# Fitting a nanobody to an HPt domain

Our target was an HPt domain-containing protein from Phyllobacteriaceae, or possibly just one domain of it. The site was a largely helical surface, with a few loop residues, that mixed hydrophobic and acidic side chains.

Here is the target: MLALFVQQALSVRDKIVDADLKDRLLLAHGLKGSARGVGAFAIADCATEIERSPEDGQTLKRLGKLIDEVRDFIAAINR

And here is the starting nanobody: QVQLQESGGGLVQPGGSLRLSCAASGSVSSIKFMGWYRQPPGKQREWVATILSGDLQLYADSVKGRFAISRDNAKNTVYLQMNDLKPEDTAVYYCNAYSSSSTSWGQGTQVTVSS

I'll number residues sequentially along each chain, without an antibody numbering scheme. Both the structures and the effects on binding were computed, and none of this has been tested at the bench. Every swap was in the binder, and each variant was built on and compared with the current lead, the best design up to that point.

## CDR1 and its surroundings

Let's begin with Phe33 to Leu. The way I see it, this was a predicted loss for binding. The phenylalanine had rested against target Asp72, Phe73 and Ala76, and with leucine the binder could not be placed reliably. I suspect the broad aromatic ring offered a fit that the smaller side chain could not reproduce.

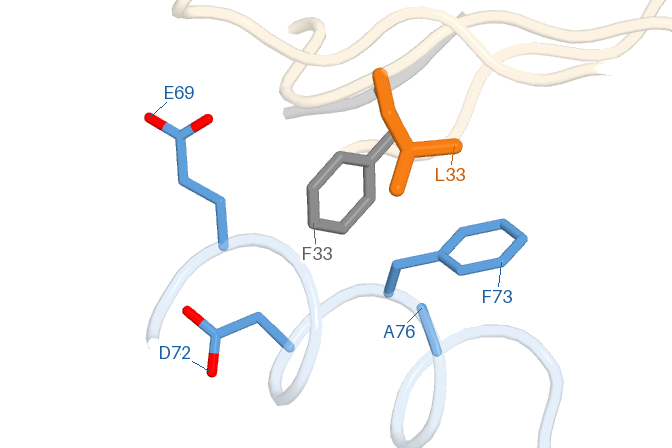
Phe33 to Leu beside target Glu69, Asp72, Phe73 and Ala76, with the old side chain gray, the new one orange and target residues blue. Only one of the repeated predictions is pictured each time, with dashes for its possible hydrogen bonds; the text goes by what most predictions agree on, which may be fewer bonds.

Ile31 to Leu, placed in the same starting design, left predicted binding about where it was. Neither isomer made lasting contact with the target, so there was little at the interface to change. The swap was not kept.

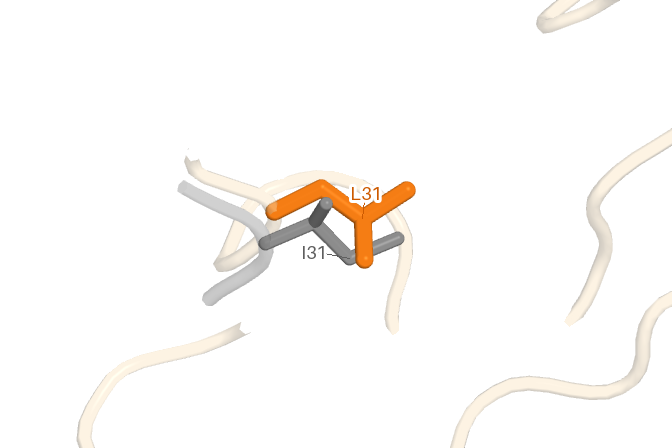
Ile31 to Leu, with no target residue near enough to draw.

## CDR2 and the helical face

The next variant combined Ser53 to Ala, Gly54 to Ser and, in CDR3, Tyr98 to Met. Its predicted affinity came out improved. Ala53 hydrogen-bonded to target Glu69 through its backbone, in place of the bond from Ser53. Where Gly54 had made no consistent contact, Ser54 engaged that same glutamate through both backbone and side chain. Met98 only grazed target Ala76 and Ile77, whereas the tyrosine had leaned on Ala76. The extra bonding to the carboxylate is a plausible explanation, but no swap was isolated. All three went into the current lead.

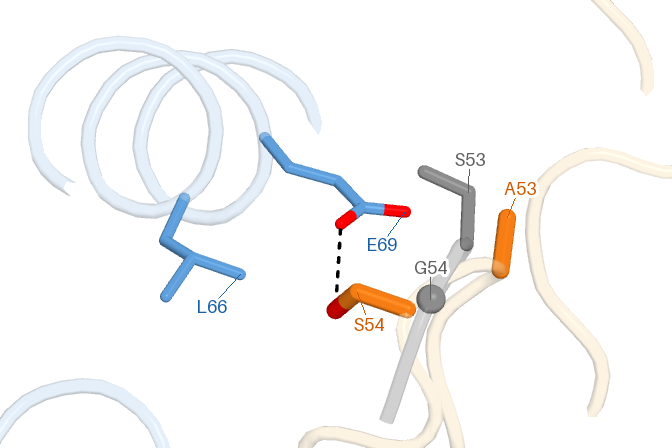
Gly54 to Ser and Ser53 to Ala, near target Leu66 and Glu69.

With Thr50 to Ile installed, the nanobody was expected to be an inferior binder. Threonine had sat against target Phe73, and isoleucine yielded no trustworthy complex. More hydrocarbon beside an aromatic ring can sound attractive, but perhaps there was no room for it.

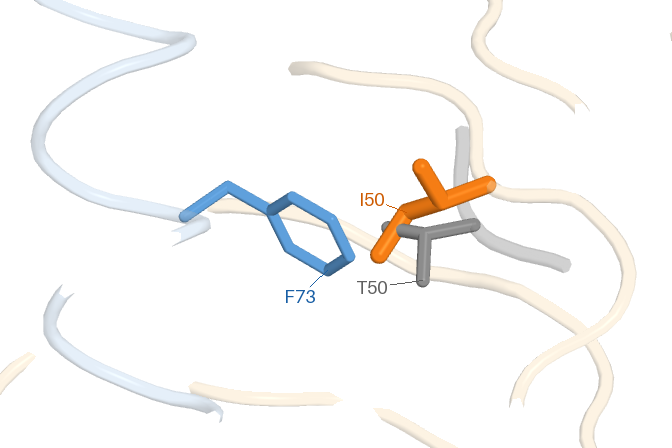
Thr50 to Ile, next to target Phe73.

Then came Leu56 to Ile, which I read as a gain in modelled binding. In the current lead, leucine touched target Ala40, Ala42, Ile43 and Val70. Isoleucine kept those and also reached Leu66, although binder Phe33 lost contact with target Asp72. Branching nearer the backbone apparently suited this hydrophobic patch, and Ile56 was carried forward.

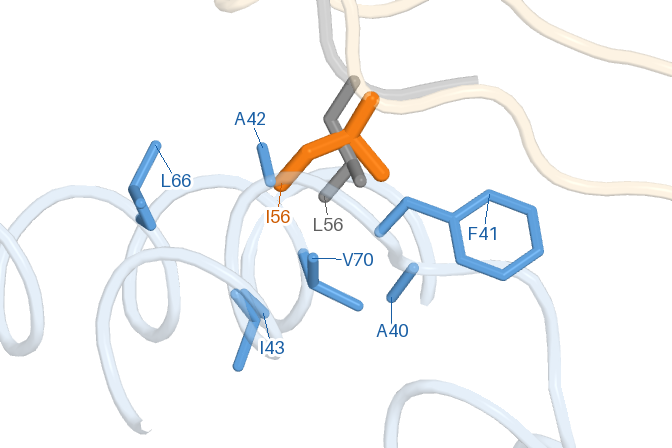
Leu56 to Ile among target Ala40, Ala42, Ile43, Leu66 and Val70.

Ser54 to Arg, placed in the current lead, shifted predicted binding sharply for the worse. The serine had hydrogen-bonded to target Glu69, while the arginine variant found no convincing bound arrangement. You might expect a salt bridge here, but arginine may have been too long for a spot where a short hydroxyl already reached.

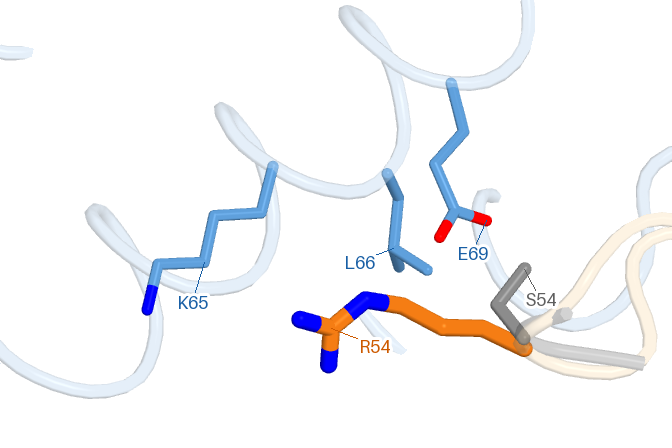
Ser54 to Arg, near target Lys65, Leu66 and Glu69.

For Phe33 to Ser, Ala53 to Arg and Ser54 to Asn together, computed affinity was badly compromised. Phe33 had covered target Phe73 and Ala76, and the other two had bonded to target Glu69. No dependable complex emerged afterward. Disturbing both regions may have been too much, though I can't divide the blame.

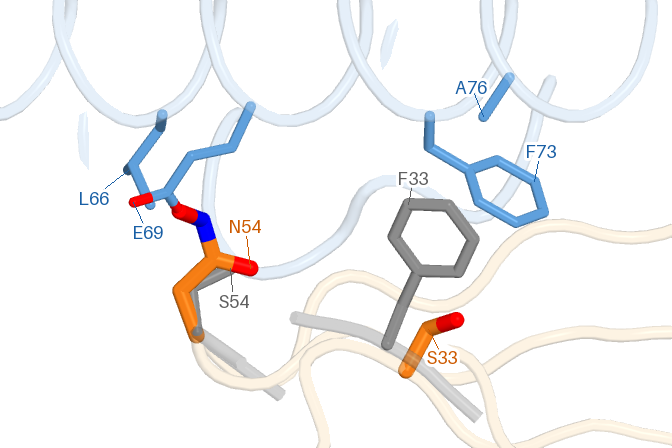
Ser54 to Asn and Phe33 to Ser, with target Leu66, Glu69, Phe73 and Ala76.

With Phe33 to Ile, Thr50 to Ser and Ala53 to Val, the prediction was a poorer binder. Ser50 still met target Phe73, and Val53 kept the backbone bond to target Glu69. Ile33, however, held target Phe73 without reaching Ala76, and binder Ile56 traded target Ile43 for Glu69. Thinner hydrophobic packing would be my guess at the cause.

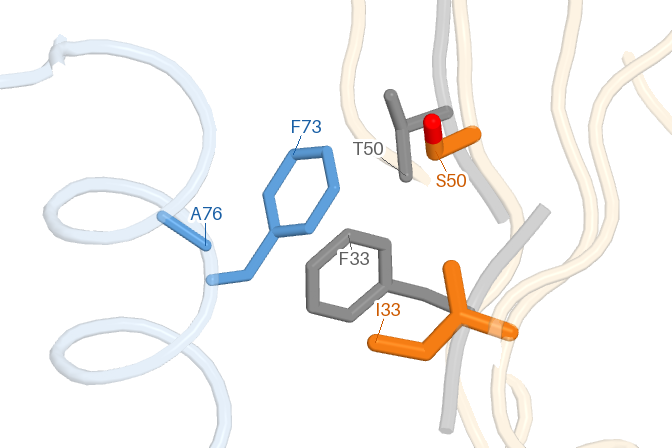
Phe33 to Ile and Thr50 to Ser, beside target Phe73 and Ala76.

Leu52 to Ile with Ser54 to Glu was, as I see it, a predicted loss. Ile52 retained leucine's contacts with target Glu69, Val70 and Phe73, but Glu54 gave up the bonds to Glu69, plausibly because like charges repel. Binder Ile56 also let go of target Ala42. Target Asp72 gained a salt bridge with binder Lys32 and contact with binder Phe33, which evidently did not compensate.

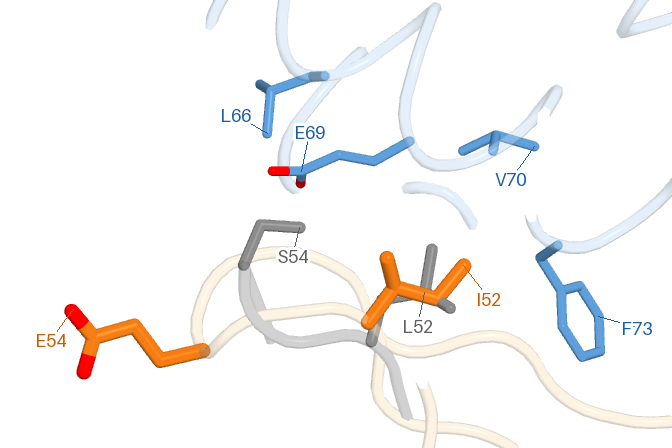
Leu52 to Ile and Ser54 to Glu, with target Leu66, Glu69, Val70 and Phe73.

## The hydrophobic patch and the loop beside it

Putting Met34 to Val, Ile56 to Val and Gln57 to Pro into the current lead moved modelled binding unfavorably. Position 34 had no steady partner on the target either way, and position 57 still only brushed target Gly39 and Ala40. Val56 kept target Ala42 and Leu66 but lost Ala40, Ile43 and Val70. That shrinkage may have outweighed the new contacts from binder Phe33, Met98 and Ser100 to target Asp72, Ile77 and Arg79, respectively.

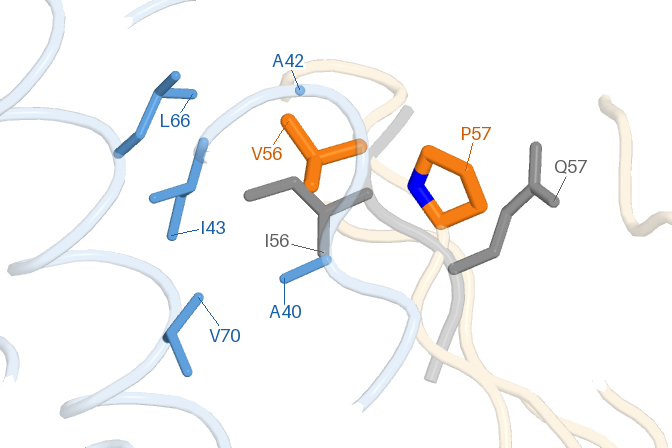
Ile56 to Val and Gln57 to Pro, with target Ala40, Ala42, Ile43, Leu66 and Val70.

For Ile56 to Ser, predicted affinity was compromised. Isoleucine's broad hold on the patch dwindled to glancing contact with target Ala42, Leu66 and Glu69, although binder Phe33 regained target Asp72. A small polar side chain presumably left that greasy surface poorly covered.

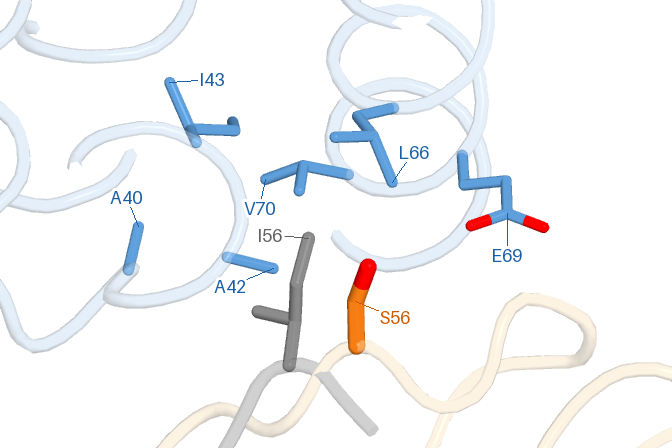
Ile56 to Ser among target Ala40, Ala42, Ile43, Leu66, Glu69 and Val70.

With Gln57 to Pro alone, the nanobody was predicted to be a superior binder, and it became the current lead. Its light contacts moved from target Gly39 and Ala40 to Val38 and Gly39, while binder Phe33 exchanged target Ala76 for Asp72. Those changes hardly explain the gain, though proline may have stiffened the backbone usefully. The result also suggested that proline was not itself the problem in the earlier triple swap.

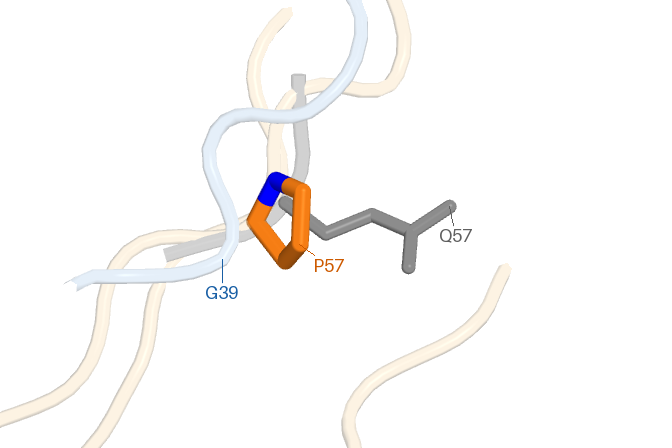
Gln57 to Pro, next to target Gly39.

## In and around CDR1 and CDR2

Now take Ile31 to Leu with Met34 to Val. I'd call this a computed gain for binding, and both swaps stayed. Neither position held a stable target contact before or after, so the contacts offer no explanation. Leu31 alone had been neutral in the starting design, which hints at Val34 or the combination, but Val34 was never tried alone.

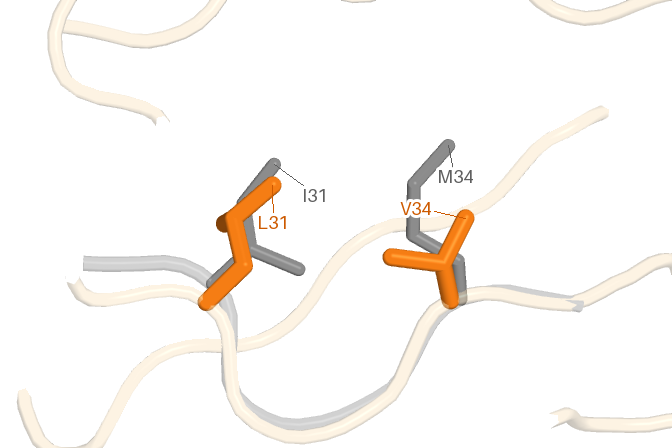
Ile31 to Leu and Met34 to Val, with no target residue within drawing range.

Leu58 to Val, introduced into that lead, pushed predicted binding steeply downward. Valine kept leucine's contact with target Phe73 and even added target Leu2. Elsewhere, though, binder Trp47 lost target Ile77, and binder Asp61 lost its hydrogen bond to the backbone of target Leu2. The shorter side chain may have changed how the neighboring framework sat.

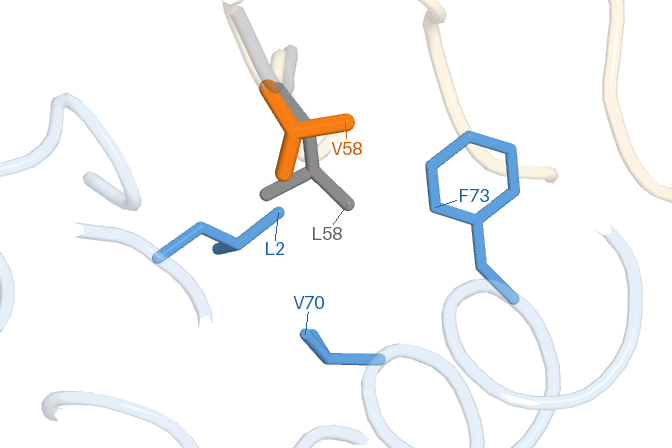
Leu58 to Val, with target Leu2, Val70 and Phe73.

For Thr50 to Pro with Ser54 to Ile, expected affinity was severely compromised. The old residues had supplied contact with target Phe73 and hydrogen bonds to target Glu69, and the variant could not be positioned with any certainty. Proline can disrupt a strand and isoleucine has no hydroxyl, so either could have contributed.

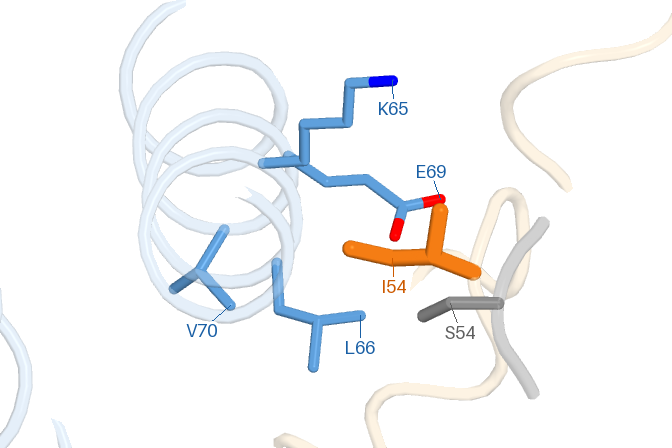
Ser54 to Ile, with the variant laid onto the earlier design's pose, near target Lys65, Leu66, Glu69 and Val70.

With Phe33 to Tyr, Leu52 to Ile and Ser54 to Phe in place, the prediction was a far inferior binder. Phe33 had met target Asp72 and Phe73, Leu52 had spanned target Glu69, Val70 and Phe73, and Ser54 had bonded to that glutamate. No credible complex remained to inspect. Losing serine fits the other setbacks at position 54, but the other swaps may have mattered too.

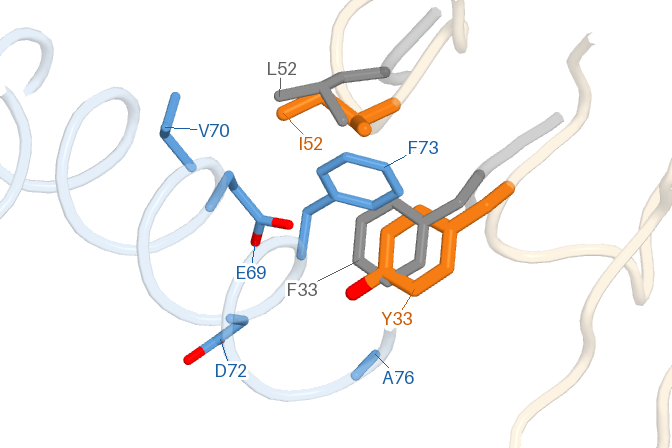
Leu52 to Ile and Phe33 to Tyr, with target Glu69, Val70, Asp72, Phe73 and Ala76.

## The whole interface

The best design overall carried Ile31 to Leu, Met34 to Val, Ser53 to Ala, Gly54 to Ser, Leu56 to Ile, Gln57 to Pro and Tyr98 to Met. It was predicted to bind far better than the start, with a confidently modelled interface.

Here is its sequence: QVQLQESGGGLVQPGGSLRLSCAASGSVSSLKFVGWYRQPPGKQREWVATILASDIPLYADSVKGRFAISRDNAKNTVYLQMNDLKPEDTAVYYCNAMSSSSTSWGQGTQVTVSS

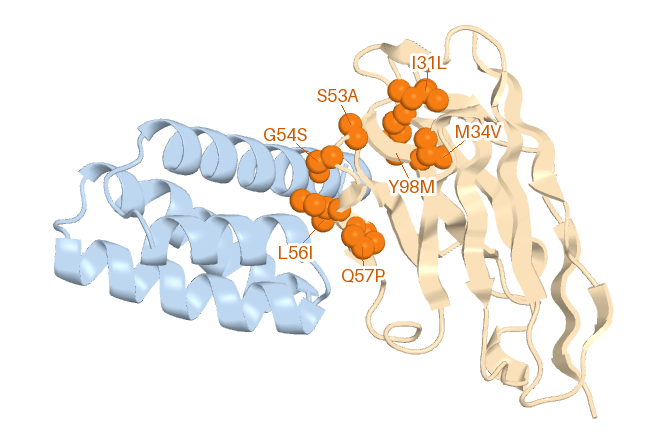
The whole final complex, with the target pale blue, the binder pale orange and side chains that differ from the start as orange spheres.

So what did this target want? The predictions favored surrounding target Phe73 with binder Phe33, Trp47, Thr50, Leu52 and Leu58. At target Glu69, they favored backbone hydrogen bonds from binder positions 53 and 54, with a small hydroxyl side chain at 54. For the patch of target Ala40, Ala42, Ile43 and Leu66, they preferred isoleucine at binder position 56, with proline next door. Binder Asp61 and Lys64 added hydrogen bonds to the target backbone, though neither was varied.

On this evidence, I would avoid giving up the binder's phenylalanine at 33, enlarging Thr50, putting bulk or charge at 54, or shortening the hydrophobic side chains at 56 and 58.